A tryptophan on an exposed β-sheet is the landmark of this site on CyaY, an iron-sulfur cluster assembly protein from Betaproteobacteria. Small nonpolar side chains lie nearby, with charges around the rim.

Target sequence: MPPLSETEFLTLATAELDRLEAAIEAAADAADADVEINRTGNVMELEFEDGSKIIVNSQAPMQELWVAARAGGFHFRHDGAKWMDTRGGGELYAALSGYMSQQAGAEIELK

Starting minibinder, 81 residues: RIEKLIKRFQNSPGDPVMAYALGQKYQERIRKAKEAGASLKEMEGDIKIFEKKMKDYKKAAPKDYEKEKKEFDDFIEEIKQ

Modelled complex:
Amino acid sequence: MPPLSETEFLTLATAELDRLEAAIEAAADAADADVEINRTGNVMELEFEDGSKIIVNSQAPMQELWVAARAGGFHFRHDGAKWMDTRGGGELYAALSGYMSQQAGAEIELK
Amino acid sequence: RIEKLIKRFQNSPGDPVMAYALGQKYQERIRKAKEAGASLKEMEGDIKIFEKKMKDYKKAAPKDYEKEKKEFDDFIEEIKQ
Repeated sequence: MPPLSETEFLTLATAELDRLEAAIEAAADAADADVEINRTGNVMELEFEDGSKIIVNSQAPMQELWVAARAGGFHFRHDGAKWMDTRGGGELYAALSGYMSQQAGAEIELK
Repeated sequence: RIEKLIKRFQNSPGDPVMAYALGQKYQERIRKAKEAGASLKEMEGDIKIFEKKMKDYKKAAPKDYEKEKKEFDDFIEEIKQ
């Protein structure tokens, strides 16, 4: 995929964070899980019932989405179709489902 | 923007997720400054804060820090060249 301008990347990242926020709300409702979402621009904070957090944000100079969770720190890069873990951990929605399930104590599946 | 995130995150100094996330935002801020032509001296304050957050992360989650250590070291080397 050719490199994006900063504006193109931020547009792509913002659209993904918008979609992800809706997916999280839907999945948390489906699982009857308490997940609080706090978003400021390109930073999205998830807070779980036990007080633990997950932070999803953009890293514009790297053109990546970065995730900080109890499981660790993870970086995702867009391959033209989807966001993939740069260290081989798979696709963003599947990976984040796992991180959230650990912290919610319930199965959460992002679609 | 980053100031709101700093305020929110500074009240959680022992939380490894918050330390890592704040370090990420300083990393981004430093990279943007370098792209805009800032000298190492102009970025020195932000670099020190980044290094402090990585020390906080190491203290809170040493095994997770070891997974990220090379990336943090490579970032600092890149910025200081």

All structures and binding changes here come from computer prediction, with nothing measured at the bench. The binder lays helix 2 across target I55, W66 and A68, flanked by helices 1 and 4. Each candidate modifies the baseline, the best design so far, and replacement positions always refer to the binder.

With K to I at position 25, predicted affinity increases. Both side chains sit on helix 2 against target V43, and isoleucine probably suits that nonpolar neighbour better than a charged lysine does. Although hydrogen bonds from binder Y20 to target H75 and binder E28 to target Q59 disappear, I25 joins the baseline.

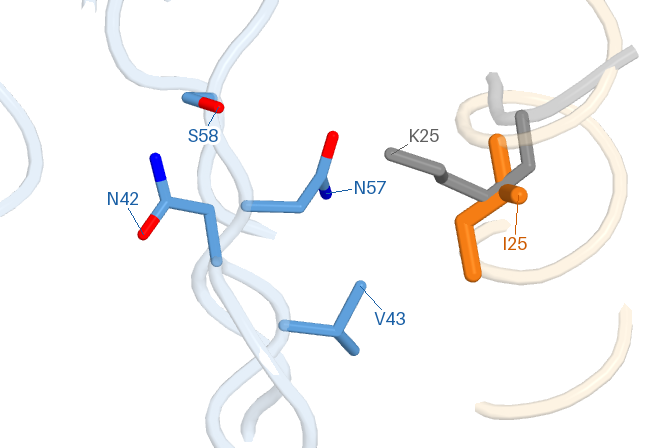
K to I at position 25, with the old side chain gray, the new one orange, and target V43, N57 and S58 blue. Throughout, dashed lines are the polar contacts of just the one model drawn; a bond that most other predictions lack is treated as absent in the text.

Y to L at position 20 increases predicted affinity sharply. This helix 2 residue still rests on target A68, and binder Q24 gains a hydrogen bond to the backbone of target V67. The smaller leucine may let the helix settle closer to the sheet. It is carried forward.

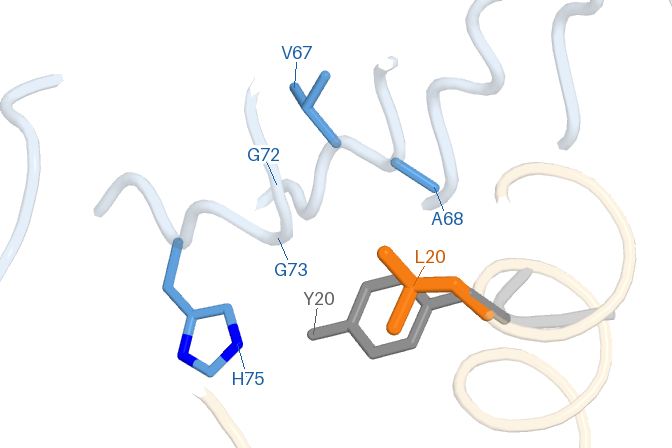
Y to L at position 20, near target V67, A68 and G73.

Pairing F to M at position 9 with D to I at position 64 increases predicted affinity. On helix 1, methionine takes over the contact with target I55. On helix 4, aspartate grazes target R70, while isoleucine also brushes A71 and G72. Binder E68 loses its salt bridge to target R87. A better nonpolar fit at either position could be responsible, and both replacements enter the baseline.

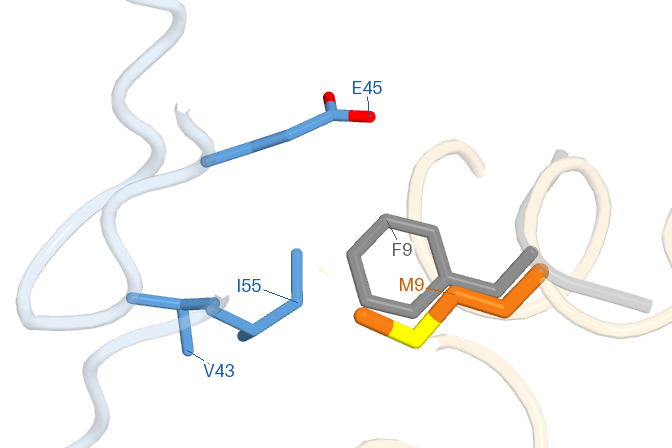
F to M at position 9, beside target V43, E45 and I55.

Predicted affinity decreases with D to L at position 15. The aspartate, in a binder loop, forms a salt bridge with target K53, whereas leucine finds no lasting partner. Binder R1 now meets target T40, but binder R8 sits near the like-charged K53. That lysine seems to need a countercharge, so D15 stays.

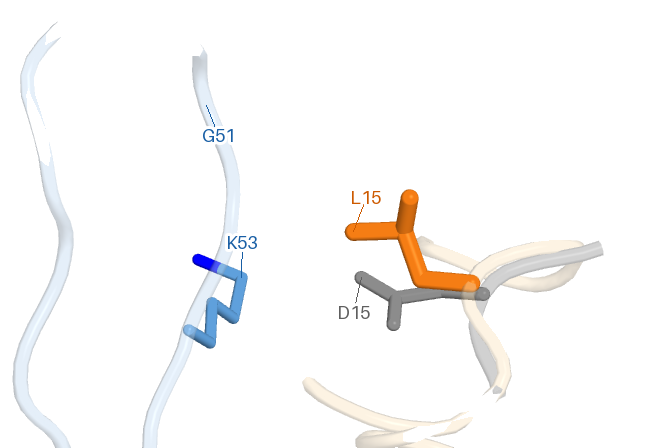
D to L at position 15, with target G51 and K53.

A candidate with L to K at position 20 and I to V at position 64 shows a large decrease in predicted affinity. In the baseline, these residues cover target A68 and skim target R70 to G72, respectively. The variant cannot be placed reliably, so its contacts are unknown, but burying a charge against alanine is a plausible cost.

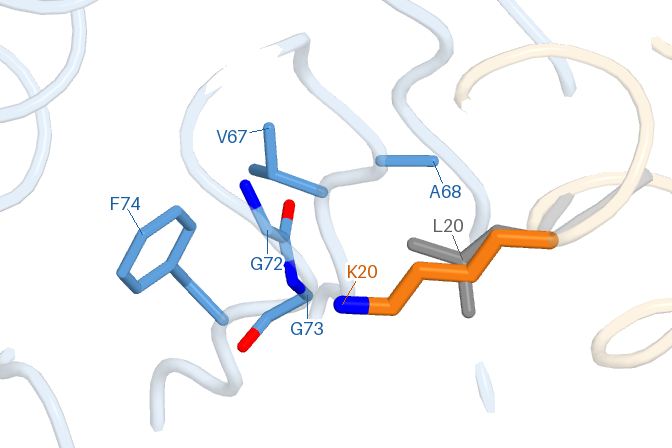
L to K at position 20, overlaid on the baseline pose near target A68 and G73.

For E to R at position 68 plus E to Y at position 71, predicted affinity decreases steeply. On baseline helix 4, E68 hydrogen-bonds to the backbone of target G73, while E71 bonds to target H75 and pairs with R87. No dependable binding geometry emerges for the variant. Removing both acids and adding a positive charge near a target arginine is probably unfavorable.

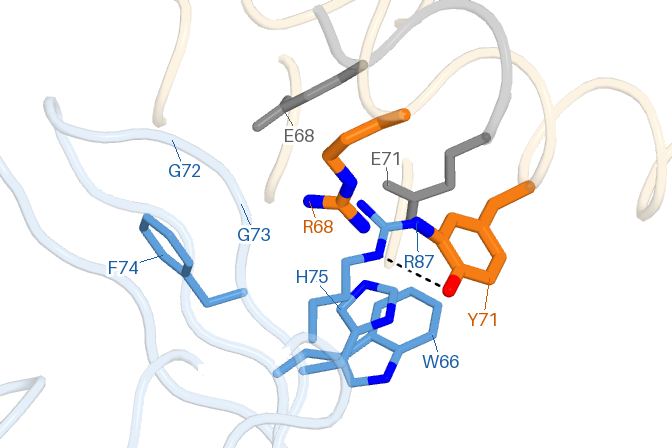
E to R at position 68 and E to Y at position 71, near target G73, H75 and R87.

Combining V to K at position 17 with E to Y at position 28 greatly decreases predicted affinity. Valine fits against target K53, A68 and A69; lysine leaves A68 and approaches the positive R70. Further along helix 2, tyrosine stays on target Q59 and P61 but lacks glutamate's hydrogen bond to the A60 backbone. Repulsion and the missing bond may both contribute.

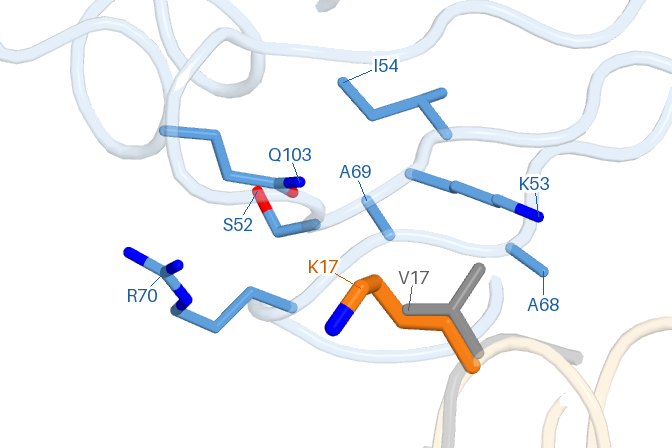
V to K at position 17, among target K53, A69 and R70.

Q to L at position 24 and K to Y at position 32, both on helix 2, together decrease predicted affinity strongly. Leucine stays on target W66 but cannot supply glutamine's hydrogen bonds to target N57 and the V67 backbone. Tyrosine keeps lysine's contact with target P61 and adds a hydrogen bond to E6, apparently too little compensation.

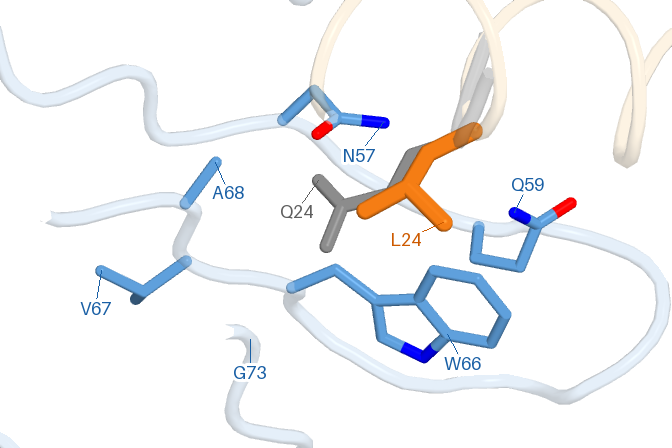
Q to L at position 24, facing target N57, W66 and V67.

When L to K at position 5 accompanies E to W at position 68, predicted affinity decreases markedly. The helix 1 lysine gains a salt bridge to target E45, but puts a charged residue where leucine covers target V43. Tryptophan spreads over target G72 to F74 without the backbone hydrogen bond to G73, and binder Q24 loses its bond to target V67. Either replacement could be the cause.

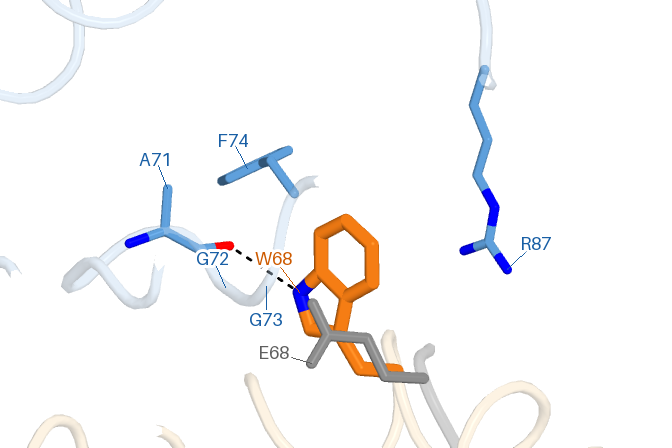
E to W at position 68, beside target G72, G73 and F74.

M to Y at position 9 with Q to M at position 24 decreases predicted affinity. Tyrosine keeps the contact with target I55, though binder M18 loses its own. Methionine at 24 touches more of the sheet, including target A68 and G73, yet gives up the hydrogen bonds to N57 and V67. Extra packing may be a poor substitute for them.

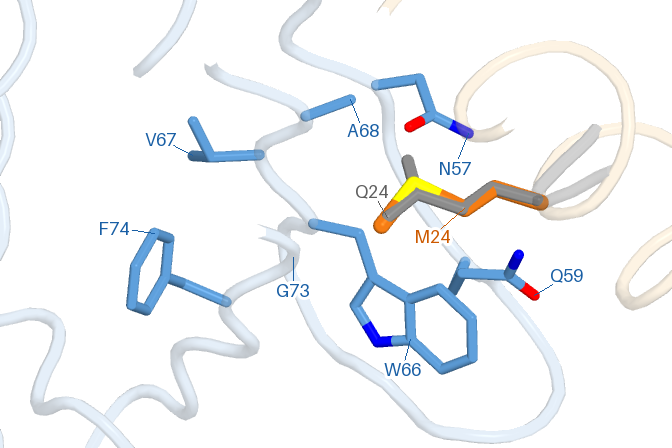
Q to M at position 24, near target N57, W66, V67 and A68.

A large decrease in predicted affinity follows V to Y at position 17 plus E to Y at position 71. The ring at 17 hydrogen-bonds to target R70 but leaves A68, and binder M18 slips off target I55. Tyrosine at 71 leans on target R87, losing the salt bridge and the bond to H75. Crowding at one site and lost charge pairing at the other are both plausible.

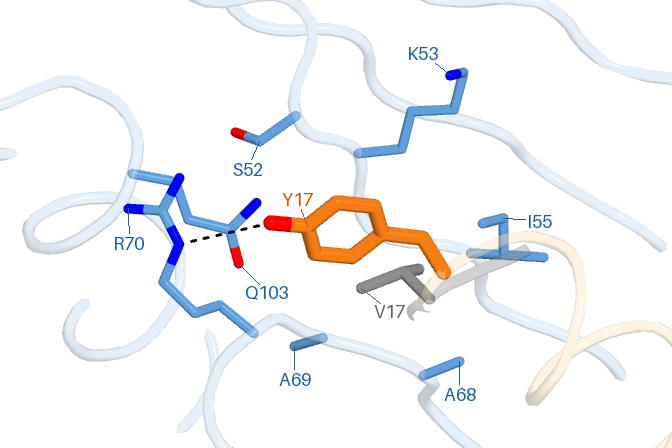
V to Y at position 17, with target K53, A68 and R70.

V to I at position 17 leaves predicted affinity essentially unchanged. Isoleucine preserves valine's contacts with target K53, A68 and A69 and reaches R70, while binder L20 picks up target G72. Either branched nonpolar residue seems to fit, and the baseline keeps valine.

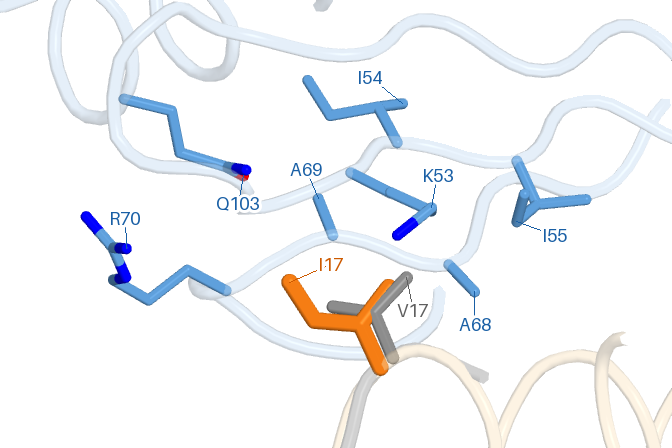
V to I at position 17, among target K53, A68, A69 and R70.

After E to H at position 68, predicted affinity holds steady. Histidine retains the hydrogen bond to the target G73 backbone, and its packing shifts from G72 to G73. The negative charge appears dispensable here, but the replacement is not adopted.

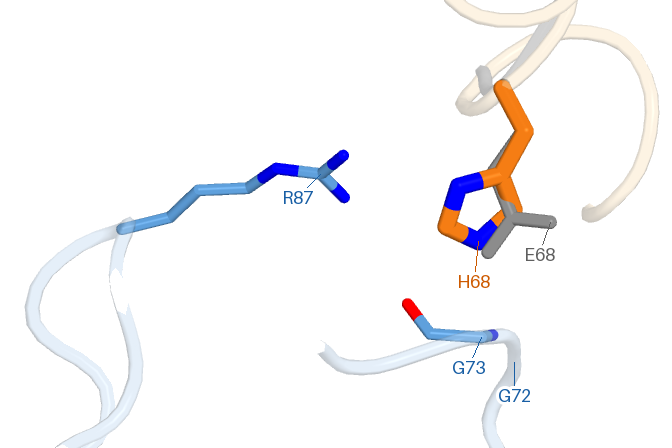
E to H at position 68, near target G72, G73 and R87.

R to K at position 1 makes no appreciable difference to predicted affinity. Both residues only graze target T40 from the binder's terminus, so little changes in charge or contact. The baseline stands.

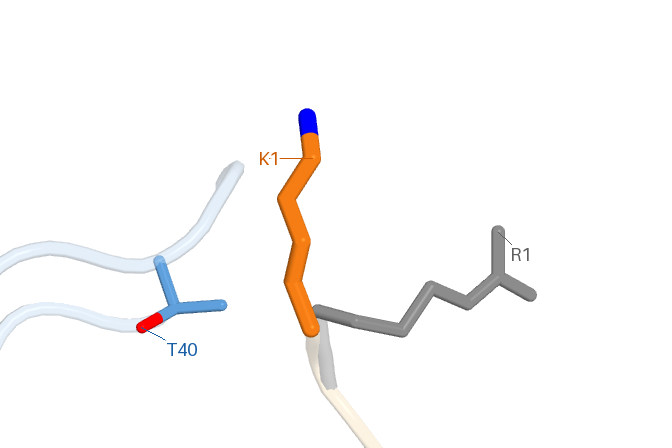
R to K at position 1, beside target T40.

Predicted affinity stays level with E to S at position 68. Serine gives up glutamate's contacts with target G72 and G73, while binder I2 gains one with target T40. This suggests that even the hydrogen bond at position 68 contributes little. The baseline retains E68.

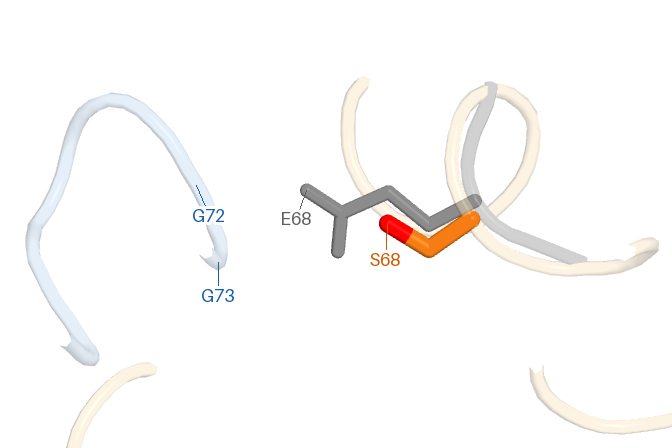
E to S at position 68, with target G72 and G73.

Together, L to K at position 20 and I to V at position 25 decrease predicted affinity sharply. Baseline L20 rests on target A68 and I25 lightly touches target V43 and Q59, but the variant has no trustworthy placement to compare. Both candidates carrying K20 behave this way, which casts suspicion on the lysine.

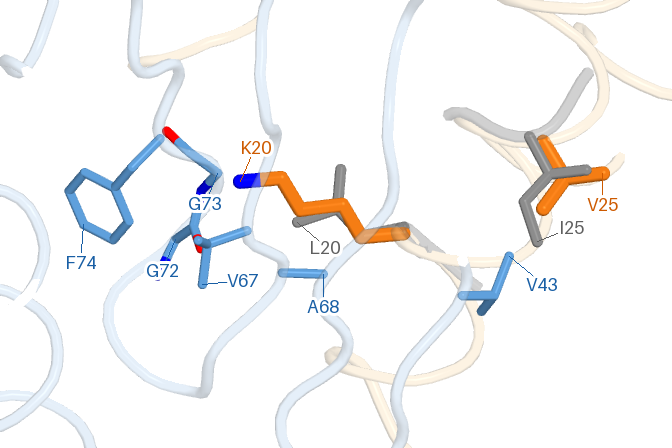
L to K at position 20 and I to V at position 25, overlaid on the baseline pose near target V43 and A68.

Alone, I to V at position 64 leaves predicted affinity about the same, and I64 stays. Both side chains skim target R70, A71 and G72. This tolerance points to K20 as the main liability in the earlier candidate that combines it with V64.

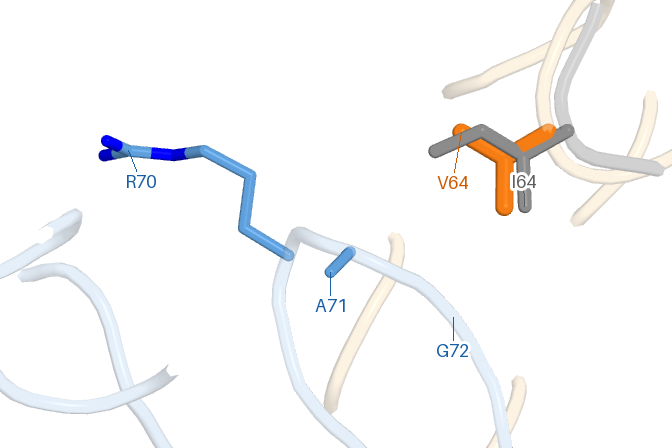
I to V at position 64, near target R70, A71 and G72.

With Q to V at position 24 and K to Y at position 32, predicted affinity decreases. Valine touches target W66 but drops the hydrogen bonds to N57 and V67, while tyrosine again bonds to target E6. Binder Q27 and E35 also come away from target W66 and P61, respectively, suggesting a less snug helix 2.

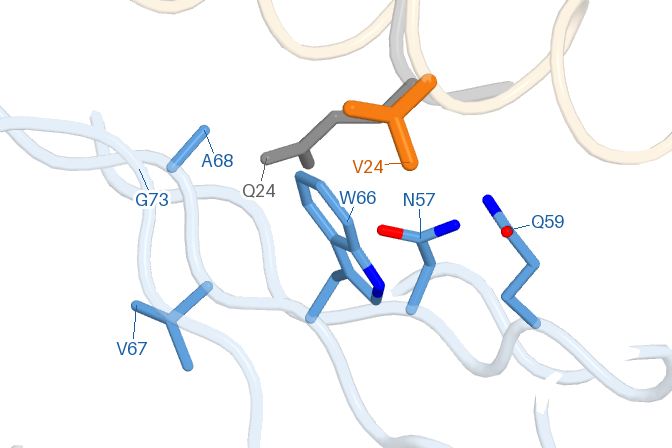
Q to V at position 24, facing target N57, W66 and V67.

Q to V at position 24 alongside I to L at position 25 decreases predicted affinity greatly. The same hydrogen bonds vanish, as do the contacts of binder Q27 and E35. Leucine, like isoleucine, only brushes target V43 and Q59, now also N57. The contacts do not clearly explain why this pairing fares worse than the previous one.

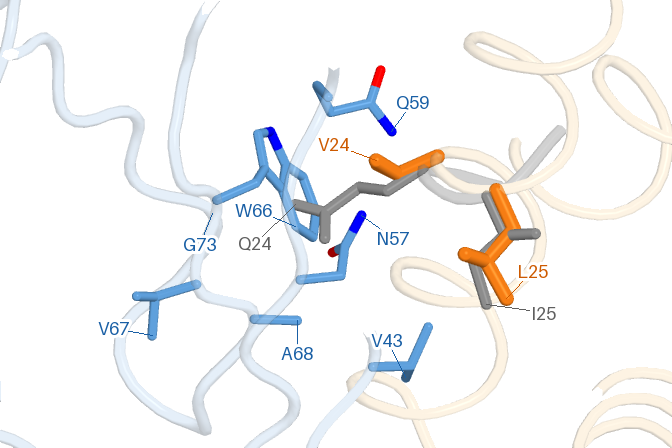
Q to V at position 24 and I to L at position 25, near target V43, N57 and W66.

The best design overall is the third candidate, carrying M9, L20, I25 and I64. Its predicted affinity is far above that of the start, and its interface is modelled with confidence.

Final sequence: RIEKLIKRMQNSPGDPVMALALGQIYQERIRKAKEAGASLKEMEGDIKIFEKKMKDYKKAAPKIYEKEKKEFDDFIEEIKQ

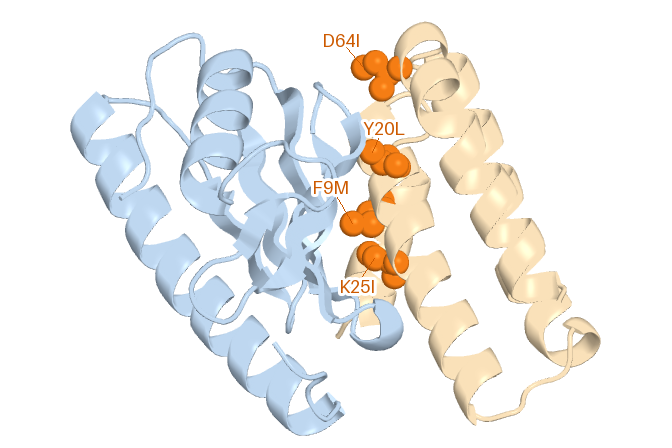
The final complex, with the target pale blue, the binder pale orange, and side chains that differ from the start as orange spheres.

The predictions favor a binder whose helix 2 brings compact nonpolar side chains to the sheet: valine or isoleucine at 17, leucine at 20 over target A68, and isoleucine at 25 near target V43. They also favor glutamine at 24, which lies on target W66 while hydrogen-bonding to N57 and the V67 backbone. Every candidate replacing it loses predicted affinity, though each carries a second replacement. Binder L5 and M9 extend the nonpolar face over target V43 and I55, with the benefit of M9 inseparable from that of I64.

At the rim, the predictions favor acids opposite the target's positive charges: binder D15 for target K53 and, on evidence from paired replacements only, binder E71 for target R87. Positions 1 and 64 accept conservative replacements, and 68 accepts histidine or serine. The modelled results argue against lysine at 20, probably also at 17, and against tyrosine at those positions or nonpolar substitutes for the polar partners at 15 and 24.